# Mutating a minibinder against an ArsR family regulator

The target is a DNA-binding transcriptional regulator of the ArsR family.

Target sequence: MLTTTFGALADPTRLAIVSRLSRGEATMGELAEPHRITLPAMTKHVGVLVDAGLVTRRKVGRMVVCTIRPEAFSEVEEWLGDLTSYWNSTVDRLEELLRGGGDGHRGQD

Starting binder: SSRRERIGEEIWERFVEYADERGGGDLDNIEPSVELVEGLRSIVLEVAEDHDLELSEFEVTFLVIKTFMRFIKSN

Every structure here, and every gain, loss or lack of change in binding, is a computed prediction rather than a measurement.

## V34N + K66L

The double mutant V34N + K66L is predicted to weaken binding relative to the starting design. Val34, in the binder's second helix, rests against the target's Pro12 and Thr13. Asn34 keeps the proline contact and hydrogen-bonds to Thr13. In the binder's third helix, Lys66 lies against the target's Thr84, whereas Leu66 meets Leu80 instead.

A new hydrogen bond need not be a net gain, because polar groups must give up water to form it. That cost may matter here, as may the lost Thr84 contact, but the two mutations cannot be judged separately. The starting design remains the current lead.

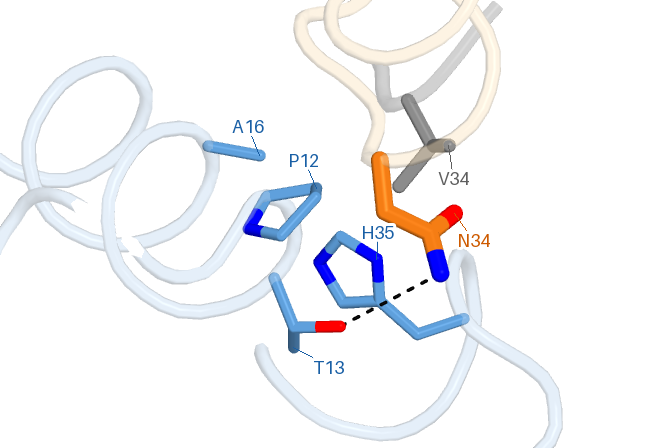
V34N near the target's Pro12, Thr13, Ala16 and His35, with the old side chain in gray, the new one in orange and target residues in blue. Each close-up shows one of several predicted models, with close polar atoms joined by dashes; the description keeps to bonds found in a majority of the models.

## I65F + M69A

With I65F + M69A, the modelled interface deteriorates sharply. Both positions lie in the binder's third helix and face a hydrophobic surface: Ile65 contacts the target's Phe6, Leu9 and Leu80, while Met69 reaches Phe73, Val76 and Leu80.

The mutant cannot be placed reliably on the target, so its contacts are unknown. A rigid aromatic ring may crowd the space around position 65, and alanine may leave a cavity where methionine lay. Either or both could be responsible, and neither mutation is kept.

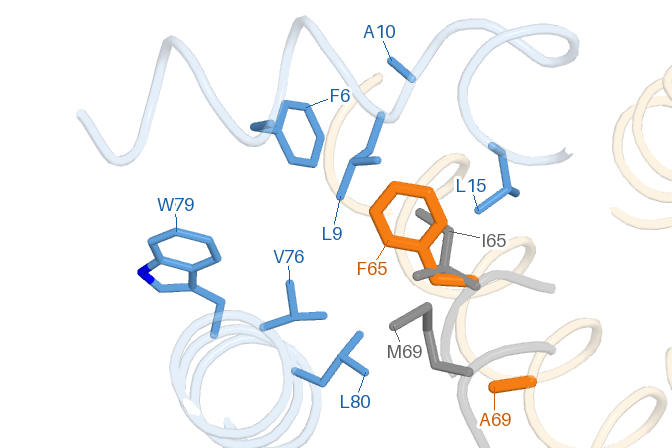
I65F + M69A, shown with the target's Phe6, Leu9, Val76, Trp79 and Leu80.

## G8Q

G8Q is predicted to strengthen binding. Gly8, in the binder's first helix, has no side chain and makes no persistent contact with the target. Gln8 lies against the target's Trp87 and hydrogen-bonds to Asn88. Nearby, the binder's Arg4 gains a hydrogen bond to the backbone of Trp87.

The likely benefit is that a side chain now occupies unused space beside a large aromatic ring. Replacing glycine also tends to stabilize a helix. This mutant becomes the current lead.

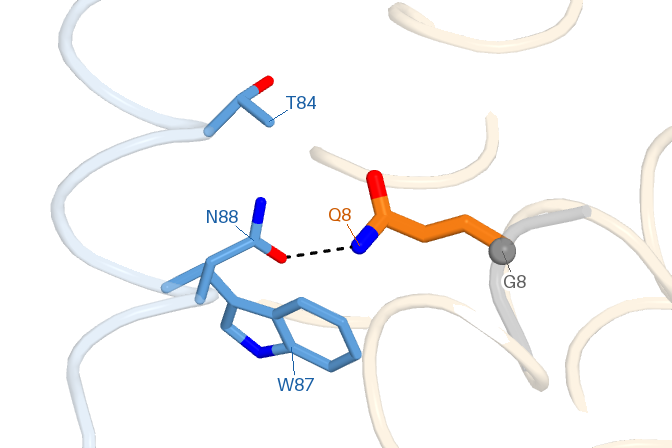
G8Q beside the target's Thr84, Trp87 and Asn88.

## Q8L + T61Q

The modelled interface improves with Q8L + T61Q. The binder's Leu8 retains the contact with the target's Trp87 but gives up the hydrogen bond to Asn88. In the third helix, Gln61 touches the same target residues as Thr61 did, Phe6 and Ala10. Further away, the binder's Leu27 gains a contact with the target's Arg23, its Asp28 forms a salt bridge with that arginine, and its Ile30 reaches the target's Ala16.

Leucine offers a nonpolar surface well suited to tryptophan, and the Asn88 hydrogen bond appears dispensable. Glutamine generally suits a helix better than threonine does. The gain cannot be assigned to either mutation alone, and both are carried forward in the current lead.

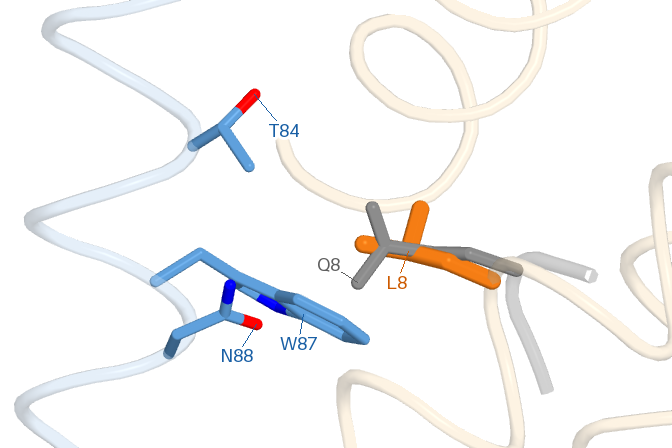
Q8L with the target's Thr84, Trp87 and Asn88.

## V34W

Binding is predicted to weaken with V34W. In the current lead, the binder's Val34 touches the target's Pro12. Trp34 touches that same proline and finds no further partner despite its size, while the binder's Ile30 loses contact with the target's Arg20.

The large ring probably fits poorly here and may displace the start of the second helix. Valine stays.

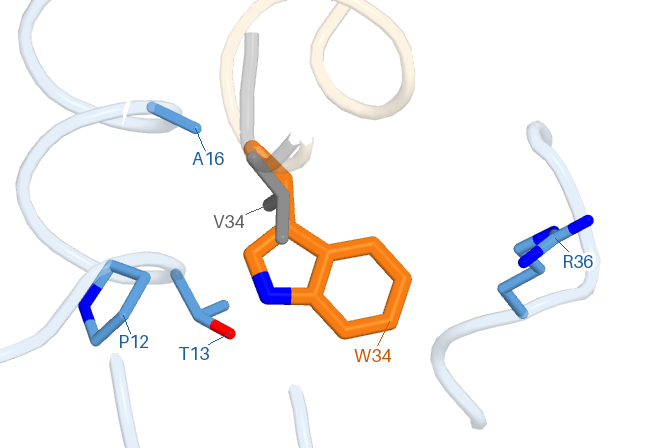
V34W among the target's Pro12, Thr13, Ala16 and Arg36.

## V34I

V34I leaves predicted binding essentially unchanged. The binder's Ile34 keeps the contact with the target's Pro12 and extends to Thr13, but the binder's Ile30 loses its contact with the target's Ala16.

Isoleucine is branched like valine and only one carbon larger. Taken with the tryptophan and asparagine mutants, this suggests a preference for a compact nonpolar side chain, although asparagine came with a second mutation. The current lead is retained.

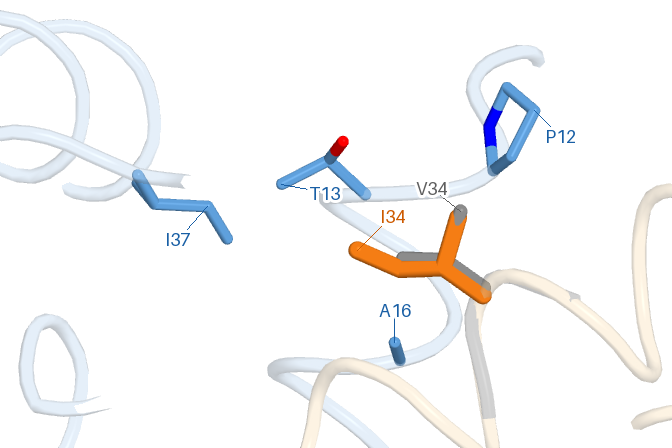
V34I alongside the target's Pro12, Thr13, Ala16 and Ile37.

## E31D + H51N

For E31D + H51N, the prediction is about level with the current lead. Glu31, in the binder's second helix, lies against the target's Arg36 and forms a salt bridge with it. The shorter Asp31 touches the target's His35 instead. Binder position 51 has no lasting target contact as either histidine or asparagine. Elsewhere, the backbone of the binder's Leu27 gains a hydrogen bond to the target's Ser19.

The salt bridge may be worth little, or the new contacts may offset its loss. Neither mutation is adopted.

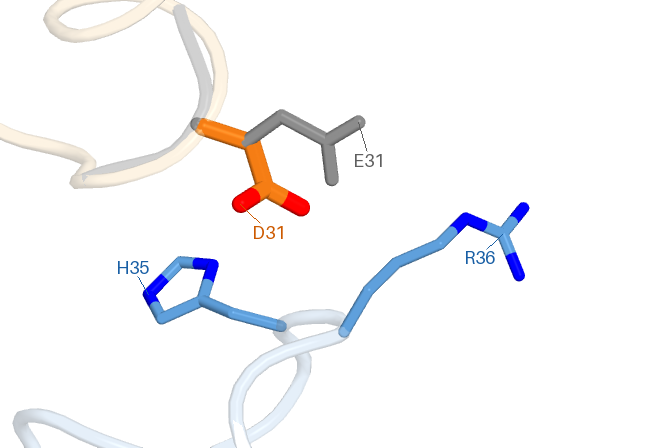
E31D next to the target's His35 and Arg36.

## E31D

On its own, E31D has no appreciable effect on predicted binding. This time the binder's Asp31 preserves the salt bridge to the target's Arg36, though without glutamate's additional side-chain packing. The hydrogen bond from the binder's Leu27 backbone to the target's Ser19 appears again, and the binder's Phe58 loses contact with the target's Leu83.

Aspartate thus gives a similar result with or without the salt bridge, which also suggests that H51N matters little. Glu31 stays in the current lead.

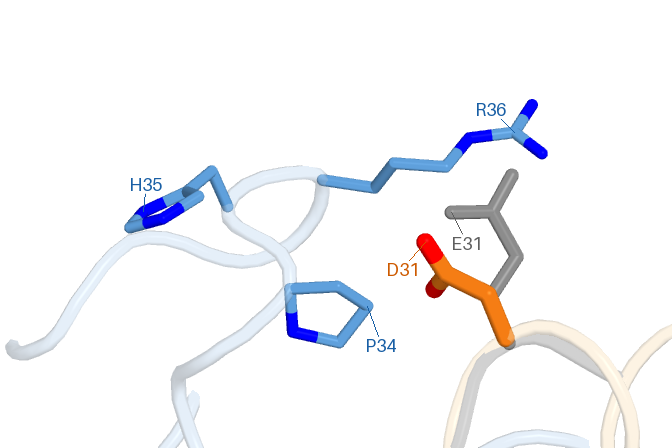
E31D with the target's Pro34, His35 and Arg36.

## Q61F

Q61F is predicted to weaken binding greatly. The binder's Phe61 touches the target's Phe6 and Ala10, just as Gln61 does. The losses are distant: the binder's Leu27 and Asp28 disengage from the target's Arg23, and its Ile30 leaves the target's Ala16.

Nonpolar neighbors do not guarantee room for a ring. Threonine and glutamine both fit here, so one reading is that phenylalanine is too bulky and shifts the way the binder sits. The current lead keeps Gln61.

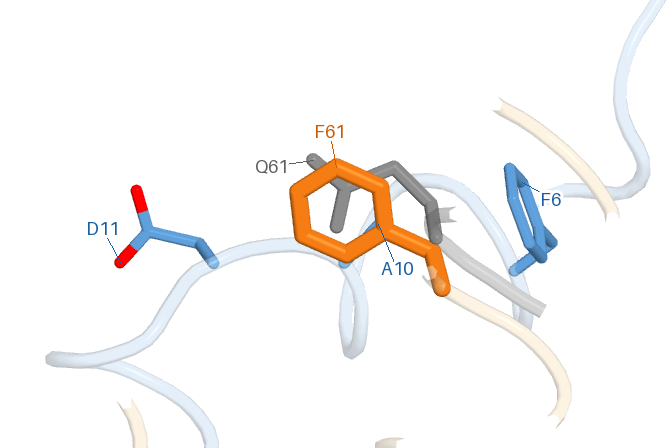
Q61F near the target's Phe6, Ala10 and Asp11.

## R4F + K66R

A large deterioration of the modelled interface follows R4F + K66R. Arg4, in the binder's first helix, runs along the target's Trp87, Asn88 and Val91 and hydrogen-bonds to the Trp87 backbone. Phe4 contacts Thr84 and Trp87 and cannot make that bond. The binder's Arg66 keeps the hydrogen bond that Lys66 makes to the target's Thr84, but loses the packing against it.

Other binder residues suffer too: Leu8 loses contact with the target's Trp87, Glu59 loses its hydrogen bond to that tryptophan, and Phe58 leaves the target's Leu83. Disruption around Trp87 is a plausible cause, though the share of each mutation is unresolved. Both are discarded.

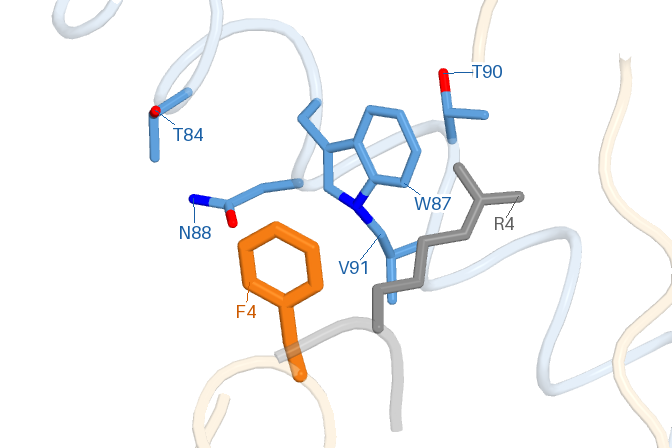
R4F among the target's Thr84, Trp87, Asn88, Thr90 and Val91.

## E5L + E31T

E5L + E31T makes little difference to predicted binding. In the binder's first helix, Glu5 only grazes the target's Asn88, while Leu5 rests against it. The binder's Thr31 trades the Arg36 salt bridge for a hydrogen bond to the target's His35. The backbone of the binder's Ser1 gains a hydrogen bond to Asn88, but its Glu38 and Phe58 lose contact with the target's Pro12 and Leu83, respectively.

These gains and losses may roughly cancel, and a polar asparagine probably offers leucine little hydrophobic reward. The current lead stands.

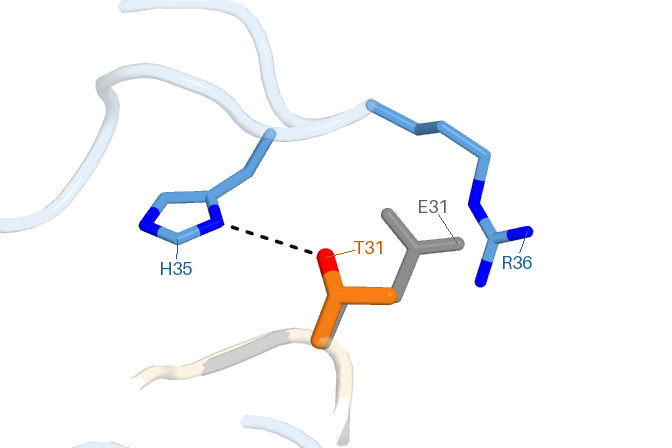
E31T beside the target's His35 and Arg36.

## L27G + F68N

The pair L27G + F68N is expected to weaken binding. Leu27, in the loop before the binder's second helix, lies against the target's Arg23, a contact that glycine cannot sustain. In the third helix, Phe68 covers the target's Leu15 and Ser19. Asn68 still touches Leu15 and hydrogen-bonds to Ser19.

The region around the loop rearranges. The binder's Asp28 loses its salt bridge, and its Ile30 leaves the target's Ala16 and Ile17. In exchange, the Ile30 backbone hydrogen-bonds to Arg23, and the binder's Pro32 meets Ser19 and Arg23. Both mutations remove nonpolar surface, for which the new contacts apparently do not compensate. Neither is kept.

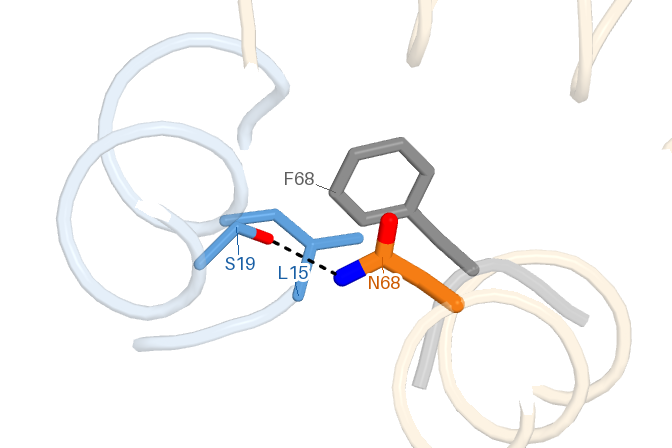
F68N with the target's Leu15 and Ser19.

## F68I

With F68I, predicted binding falls steeply. The binder's Ile68 keeps the contact with the target's Leu15 but no longer reaches Ser19. The binder's Leu27 and Asp28 again lose Arg23, and its Ile30 loses Ala16. New contacts form from the binder's Ile30 backbone, Pro32 and Ile72 to the target's Arg23, Ser19 and Ser22, respectively.

Hydrophobicity alone seems insufficient at position 68. Phenylalanine spans Leu15 and Ser19, and the asparagine mutant, which also engages both, suffers less than this one despite carrying a second mutation. Reaching Ser19 may therefore matter. Phe68 remains.

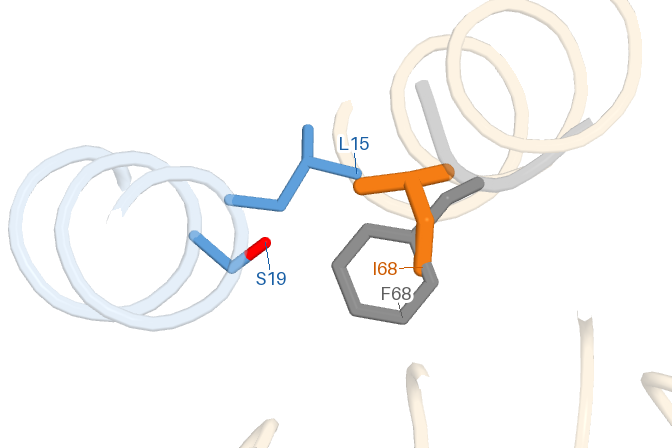
F68I facing the target's Leu15 and Ser19.

## E31T

Predicted binding holds steady with E31T alone. The binder's Thr31 gives up the packing and salt bridge with the target's Arg36 and hydrogen-bonds to His35 through both backbone and side chain.

Glutamate, aspartate and threonine all perform similarly, so this position appears to accept several polar arrangements. The comparison also implies that E5L adds little. The current lead is unchanged.

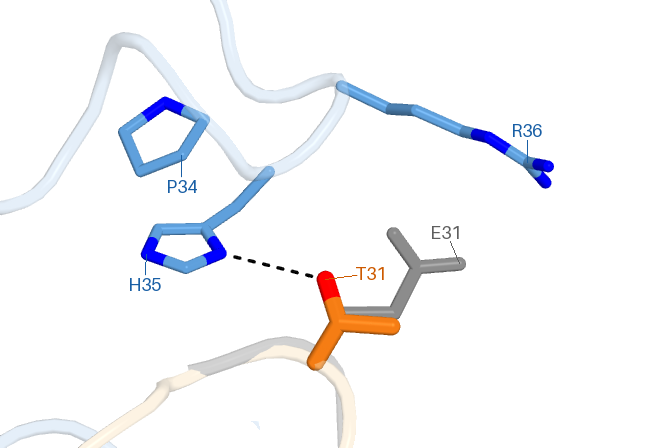
E31T near the target's Pro34, His35 and Arg36.

## L8I + K73H

The modelled interface neither improves nor deteriorates appreciably with L8I + K73H. The binder's Ile8 contacts the target's Trp87 as leucine does. Near the end of the third helix, Lys73 lies against the target's Glu77 and forms a salt bridge, which His73 replaces with a hydrogen bond. The binder's Met69 loses contact with the target's Val76.

Each replacement keeps its partner and offers suitable chemistry, which may explain the tolerance. Neither is carried forward.

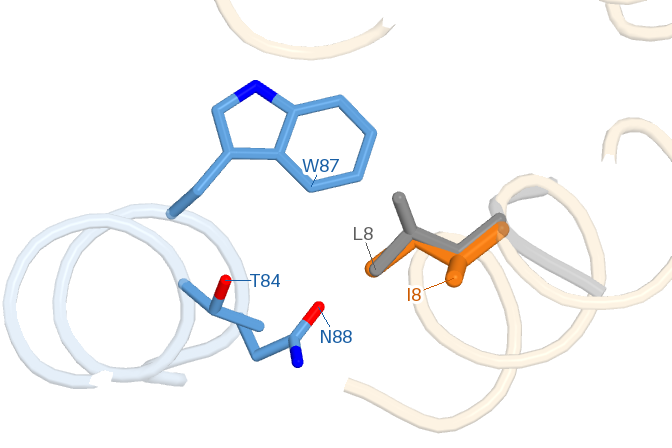
L8I beside the target's Thr84, Trp87 and Asn88.

## R3L

R3L is predicted to weaken binding substantially. Arg3, in the binder's first helix, has only a marginal contact with the target's Glu95, and Leu3 has no consistent partner. Far from the mutation, the binder's Leu27 and Asp28 lose the target's Arg23, and its Ile30 loses Ala16. The Ile30 backbone instead hydrogen-bonds to Arg23, and the binder's Pro32 meets the target's Ser19 and Arg20.

Attraction between arginine and Glu95 may contribute, but the local contacts do not explain so large an effect. The mutation is not kept.

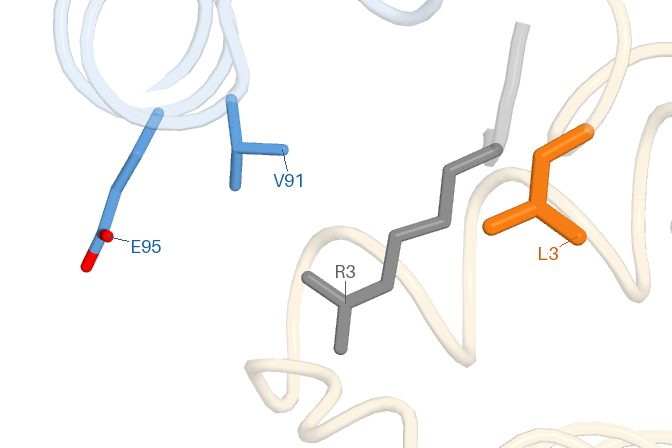
R3L with the target's Val91 and Glu95.

## The final design

The best design overall is the Q8L + T61Q mutant, which differs from the start by G8L + T61Q. Its interface is modelled with confidence, and it is predicted to bind much more strongly than the starting design.

Final binder: SSRRERILEEIWERFVEYADERGGGDLDNIEPSVELVEGLRSIVLEVAEDHDLELSEFEVQFLVIKTFMRFIKSN

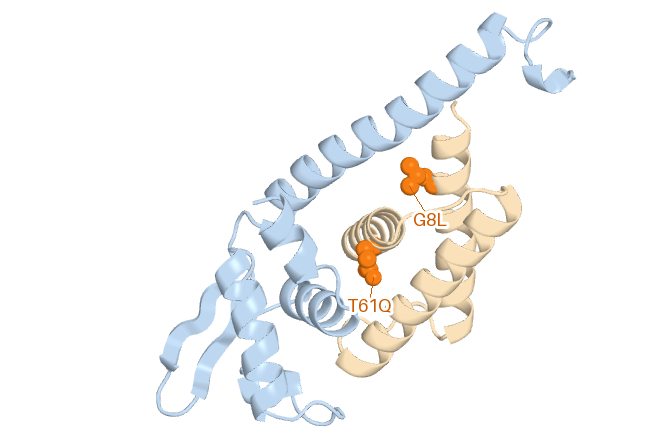
The whole final complex, with the target in pale blue, the binder in pale orange and the side chains that differ from the start as orange spheres.

## What this target wants from a binder

The predictions favor a hydrophobic face on the binder's third helix. Phe58, Phe62, Ile65 and Met69 cover a target surface that includes Phe6, Leu9, Phe73, Val76, Leu80 and Leu83, while Phe68 spans Leu15 and Ser19. Changing positions 65 and 69 together, or putting isoleucine at 68, carries a heavy predicted cost. Position 61 accommodates glutamine or threonine but fares badly with phenylalanine.

Around the target's Trp87, the models favor a side chain at binder position 8 over glycine, with leucine or isoleucine in the best-performing backgrounds. Arg4 supplies both packing and a hydrogen bond to the target backbone, and Lys66 engages the target's Thr84, although both were changed only in double mutants. Arg3 is also worth retaining despite its slight contact.

Near the target's Pro12, binder position 34 favors valine or isoleucine over a large ring. The contacts of the binder's Leu27 and Asp28 with Arg23, and of its Ile30 with Ala16, accompany the final gain and vanish in several weaker mutants, though their own contribution is not isolated. Polar positions 31 and 73 appear more forgiving, even when a salt bridge is lost. Overall, the predictions favor filling unused space with moderately sized side chains, preserving the existing nonpolar cover, and avoiding new aromatic bulk where the fit is already close.